The target is a Bet v I/Major latex protein domain-containing protein from Pentapetalae: MVHTVTQEYTSCIPAPRLFKAIVTESQDVIPKAMPEAFKCIEVVGDLKITKFPEGGEFKYMKHKTDCVDTTNLFCKSTLVEGDVLGDKLESVVHEVKYEPSGSGCVVKSTNHYHAKPGAVLNEEELKAGSVKAMGLYKAVEEYLLANPTVCA

The starting binder is an antibody Fv: VH: QVQLQQPGAELVRPGASVKLSCKASGYPFSVYAMNWFKQRPDQGLEWIGRIEILTDTIHYNQKFKDKAILTVDRSSSTAYMQLSSLTSEDSAVYYCTRQLEFMRDSYPLNYWGQGTSVTVSS VL: DVVMTQTPLSLPVSLGDQASISCRSSQTVLNSNGNTYLHWYLQKPGQSPKLLIYKVSNRFSGVPDRFSGSGSGTDFTLKISRVEAEDLGVYFCSQSLQDPYTFGGGTKLEIK

The antibody sits against a target helix carrying K132, K138 and E142, and two loops carrying the acidic residues E36 and E57. Antibody residues take the prefix H: (heavy) or L: (light), target residues take none, and numbering is sequential along each chain. All structures here are predictions, and every outcome is computed from them rather than measured.

Each candidate is made from, and compared with, the best design so far, called the parent sequence.

## Candidate 1: H:L54→R/L:K55→H

H:L54 lies against M134, G135 and K138, while L:K55 hydrogen-bonds to the backbone of G55 and G56. With both replaced, predicted affinity falls sharply. The complex cannot be modelled reliably, so contacts offer no explanation.

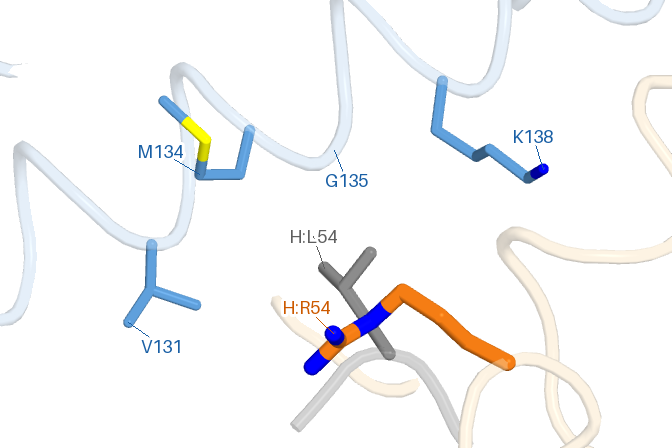
H:L54→R near V131, M134, G135 and K138, with the old side chain gray, the new one orange and target residues blue. In every panel, a dashed line is a polar contact in that particular model; some don't hold up in repeat predictions, and the text doesn't count them.

## Candidate 2: H:L54→I/H:M103→F/L:N33→R

H:L54 rests on the helix, H:M103 touches A37, and L:N33 hydrogen-bonds to E57. This candidate ranks higher and becomes the parent sequence.

H:I54 stays on G135 and K138, H:F103 reaches F58 and G129, and L:R33 forms a salt bridge with E57 while touching F58. Nearby, H:E101 gains a salt bridge to K132. Aromatic packing and charge pairing probably help, though no substitution can take individual credit.

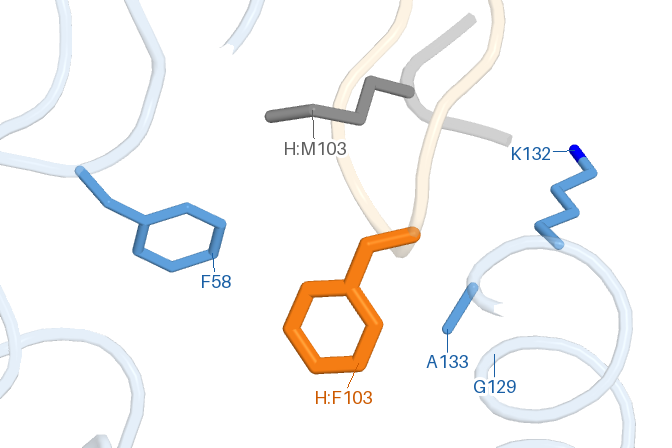
H:M103→F with F58, G129, K132 and A133, the old binder overlaid on the new pose.

## Candidate 3: H:F102→D/H:R104→W

H:F102 nestles among M34, A37, F38, A133 and L136. H:R104 touches F58 and hydrogen-bonds to the V84 backbone. The variant is predicted to bind far worse.

H:W104 finds F52, F58, M61 and V84, but H:D102 only grazes A37 and K132. The new tryptophan contacts likely cannot repay the loss of a ring from a hydrophobic pocket.

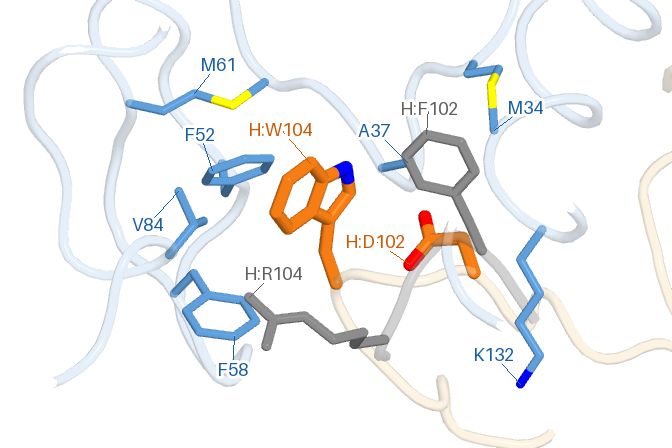
H:F102→D/H:R104→W with M34, A37, F52, F58, M61, V84 and K132.

## Candidate 4: H:Y32→N/H:Y107→S

H:Y32 hydrogen-bonds to E36, and H:Y107 leans on E36 and A37. Predicted affinity is lower after the change. Neither replacement keeps a consistent target contact, which suggests that these shorter side chains cannot span the gap.

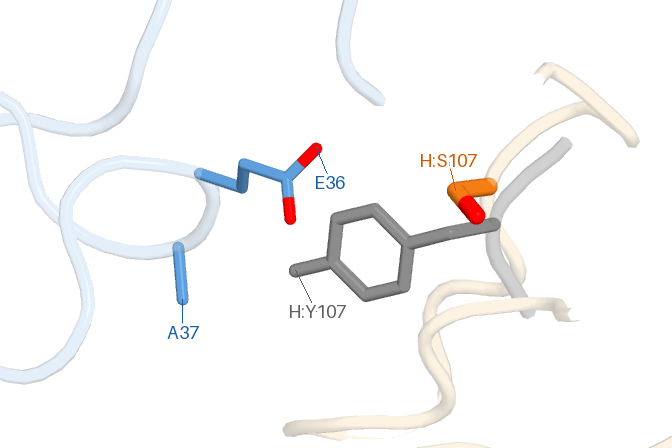
H:Y107→S beside E36 and A37.

## Candidate 5: H:T55→K/L:N58→D

Both original residues are peripheral, with H:T55 brushing V131 and L:N58 brushing G55. The result is expected to be a weaker binder.

H:K55 settles against V131, L:D58 has no stable partner, and the H:E101 salt bridge to K132 disappears. Extra positive charge may be unwelcome beside this lysine-bearing helix.

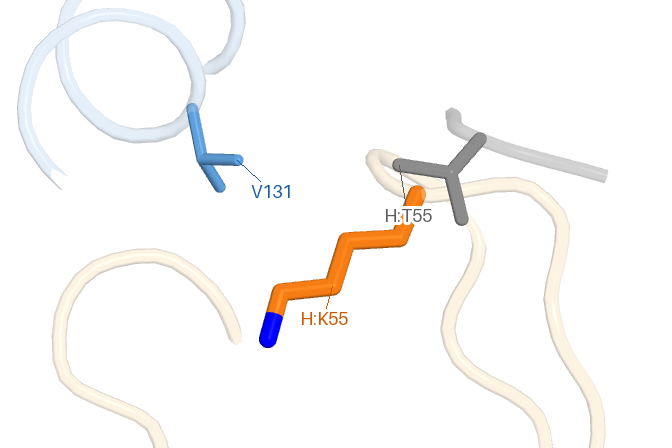
H:T55→K beside V131.

## Candidate 6: H:P28→V/H:L100→R

In the parent sequence, H:P28 rests on E142 and H:L100 on E36. This candidate ranks far lower.

H:V28 touches A139 and E142. H:R100 contacts A37 and hydrogen-bonds to the E36 backbone, without forming a salt bridge. Meanwhile H:R104 loses F58 and V84, so the longer side chain may be displacing its own loop.

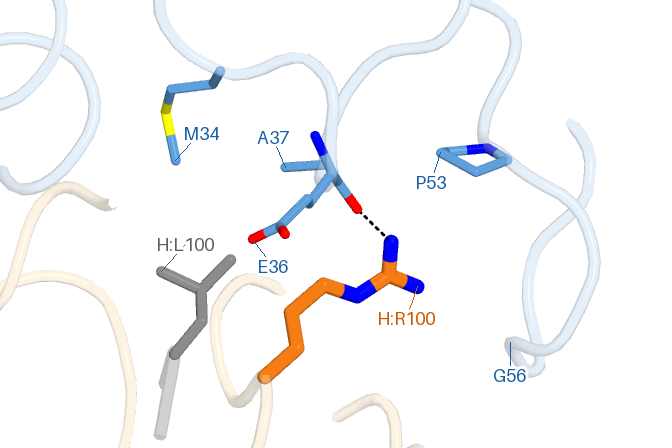
H:L100→R among M34, E36, A37, P53 and G56.

## Candidate 7: H:T55→I/H:L100→W

H:T55 only skims V131, and H:L100 lies against E36. Predicted affinity falls when both are enlarged.

H:I55 meets V131 and K132, and H:W100 meets M34 and A37. However, H:P28, H:S30 and H:V31 each lose a helix contact. The added bulk may shift the antibody, trading one patch for another.

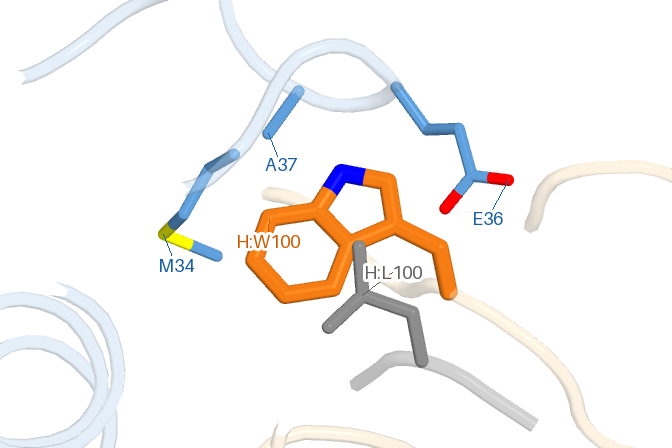
H:L100→W with M34, E36 and A37.

## Candidate 8: H:N110→D/L:N35→H

Each asparagine hydrogen-bonds to a glutamate, H:N110 to E36 and L:N35 to E57. Predicted affinity rises, and both substitutions are carried forward.

L:H35 lies against E57 and hydrogen-bonds to its backbone, while H:D110 hardly reaches E36. The histidine may fit this loop better, but the contacts do not clearly explain the gain.

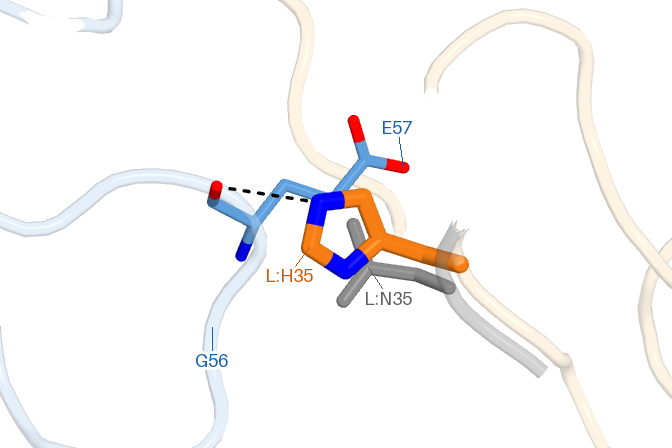
L:N35→H next to G56 and E57.

## Candidate 9: H:P28→I/L:R33→N

H:P28 now touches A139 and E142, and L:R33 pairs with E57. This variant is expected to be a much weaker binder.

No dependable pose emerges. Losing the salt bridge or proline's rigidity could matter, although the starting design docks with asparagine at L:33.

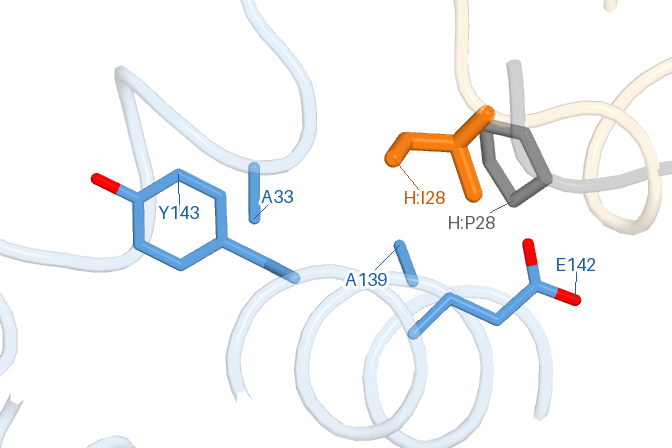
H:P28→I near A33, A139, E142 and Y143.

## Candidate 10: H:S30→R/H:F103→N/H:D110→S

H:F103 sits on G129, while H:S30 and H:D110 make only glancing contact with K138 and E36, respectively. Predicted affinity is far lower for this combination.

Its placement is too uncertain to read contacts. Removing the ring and putting arginine near K138 are both plausible costs.

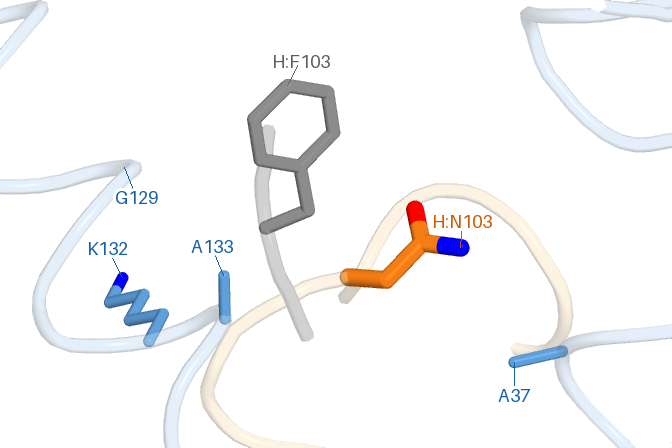
H:F103→N with A37, G129, K132 and A133, the variant overlaid on the earlier pose.

## Candidate 11: H:V31→M/L:H35→Y

H:V31 touches K138 and A139, and L:H35 holds the E57 backbone. The candidate ranks much lower than the parent sequence.

L:Y35 keeps histidine's contacts, and H:M31 touches M34, G135 and A139. H:P28 loses E142 and H:F103 loses G129, hinting at a shifted fit, but these changes hardly explain so large a drop.

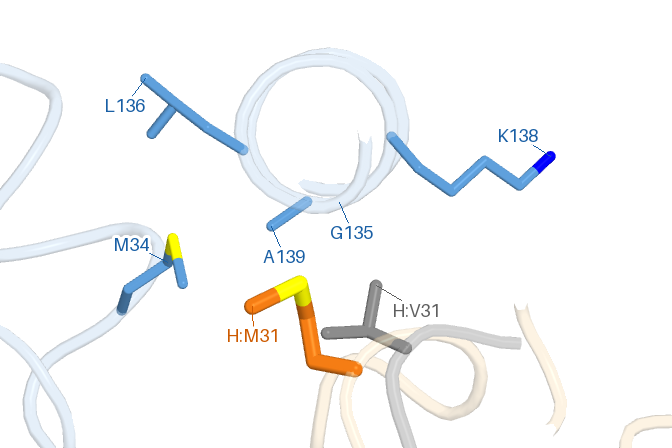
H:V31→M among M34, G135, L136, K138 and A139.

## Candidate 12: H:F103→N/L:Y54→L

H:F103 contacts G129. The framework residue L:Y54 lies on G55 and hydrogen-bonds to the E54 backbone. Here predicted affinity falls steeply.

H:N103 merely grazes E57, L:L54 scarcely reaches G55, and H:F102 loses A133 and L136. The likely costs are the missing tyrosine hydrogen bond and looser packing around the pocket.

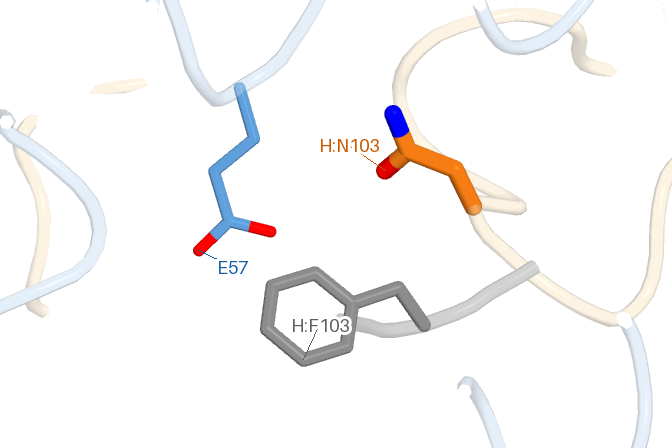
H:F103→N with E57, the old binder overlaid on the new pose.

## Candidate 13: H:F102→G/L:K55→T

H:F102 fills its hydrophobic pocket, whereas L:K55 only brushes G55, G56 and E57. The new sequence is predicted to bind much worse.

It yields no trustworthy complex. Glycine would probably leave the pocket empty and loosen the loop, consistent with the earlier result for aspartate there.

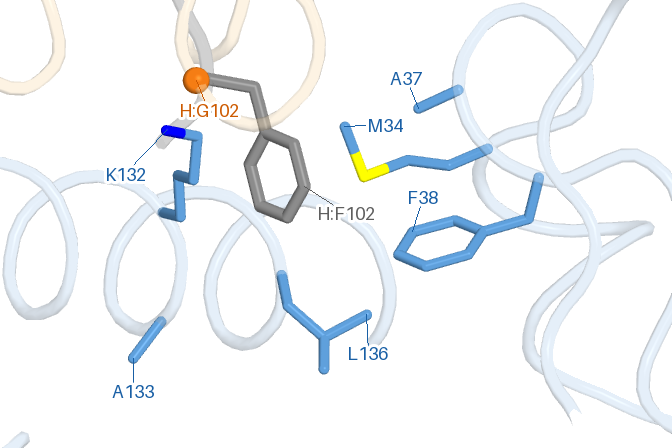
H:F102→G among M34, A37, F38, K132, A133 and L136.

## Candidate 14: H:I54→L/H:R98→W/H:D105→F

H:I54 lightly touches V131 and G135, and H:R98 forms a salt bridge with E36. H:D105 hydrogen-bonds to the E57 backbone despite their like charges. This combination ranks far lower.

H:L54 meets K138 and H:F105 meets F58, but H:W98 finds no lasting contact, and H:F103 and H:R104 both lose contacts. The new packing seems a poor exchange for the polar anchors.

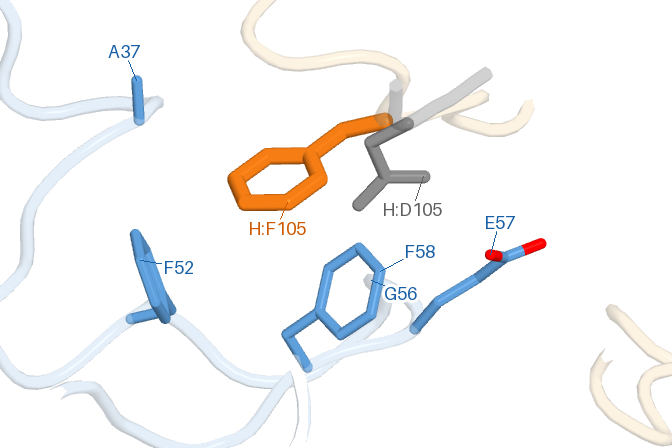
H:D105→F with A37, F52, G56, E57 and F58.

## Candidate 15: H:E101→D/L:Y37→R

H:E101 makes a salt bridge with K132, and L:Y37 hydrogen-bonds to E57. Predicted affinity is higher, making this the new parent sequence.

H:D101 keeps the bridge and also lies against K132, which gains H:E52 as another partner. L:R37 forms a salt bridge with E57. Better charge matching probably helps, though either substitution could be responsible.

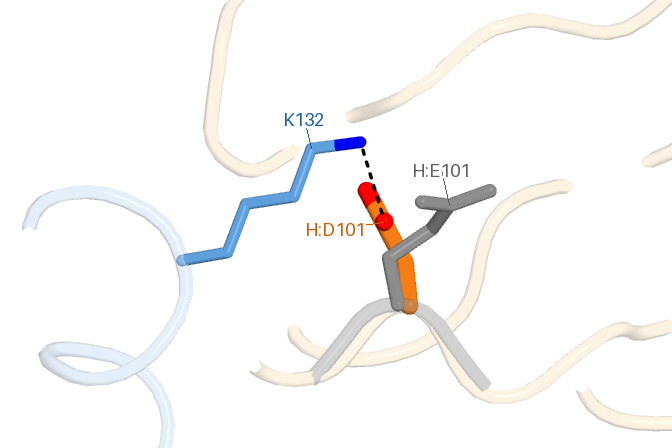
H:E101→D beside K132.

## Candidate 16: H:R98→N/H:D101→W

Both original residues make salt bridges, H:R98 with E36 and H:D101 with K132. Predicted affinity falls by a wide margin.

H:N98 has no regular target contact, and H:W101 touches K132 without balancing its charge. Losing both bridges is the likely cause.

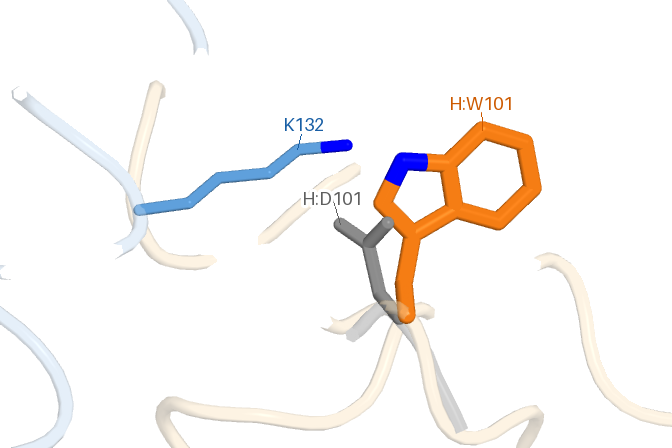
H:D101→W with K132, the old binder overlaid on the new pose.

## What the predictions favor

Candidate 15 is the best overall and ranks far higher than the start, with a confidently predicted interface. It carries H:L54→I/H:E101→D/H:M103→F/H:N110→D/L:N33→R/L:N35→H/L:Y37→R.

Its sequence is: VH: QVQLQQPGAELVRPGASVKLSCKASGYPFSVYAMNWFKQRPDQGLEWIGRIEIITDTIHYNQKFKDKAILTVDRSSSTAYMQLSSLTSEDSAVYYCTRQLDFFRDSYPLDYWGQGTSVTVSS VL: DVVMTQTPLSLPVSLGDQASISCRSSQTVLNSRGHTRLHWYLQKPGQSPKLLIYKVSNRFSGVPDRFSGSGSGTDFTLKISRVEAEDLGVYFCSQSLQDPYTFGGGTKLEIK

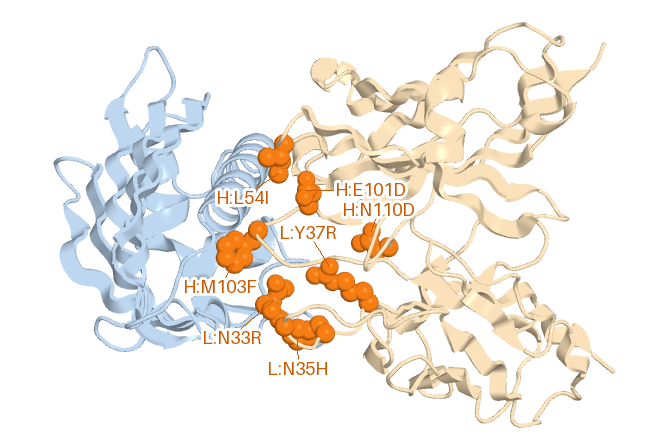
The final complex, with the target pale blue, the binder pale orange and side chains that differ from the start as orange spheres.

Because substitutions always come in groups, preferences at single positions are inferences. The predictions favor an aromatic center, with H:F102 in the pocket lined by M34, A37, F38, A133 and L136, and H:F103 against F58, V84 and G129.

Around that center, they favor complementary charges: H:R98 for E36, acidic H:D101 and H:E52 for K132, and basic L:R33, L:R37 and L:K55 for E57. Hydrogen bonds complete the fit, from H:Y32 to E36 and from H:R104, H:D105, L:H35 and L:Y54 to the target backbone.

The changes to avoid, judging by the lower-ranked candidates, are swapping interface aromatics for smaller residues, removing salt bridges, placing positive charge at H:30, H:54 or H:55 beside the helix, and enlarging H:P28, H:V31 or H:L100. A bigger side chain often gains contacts of its own while established ones disappear elsewhere.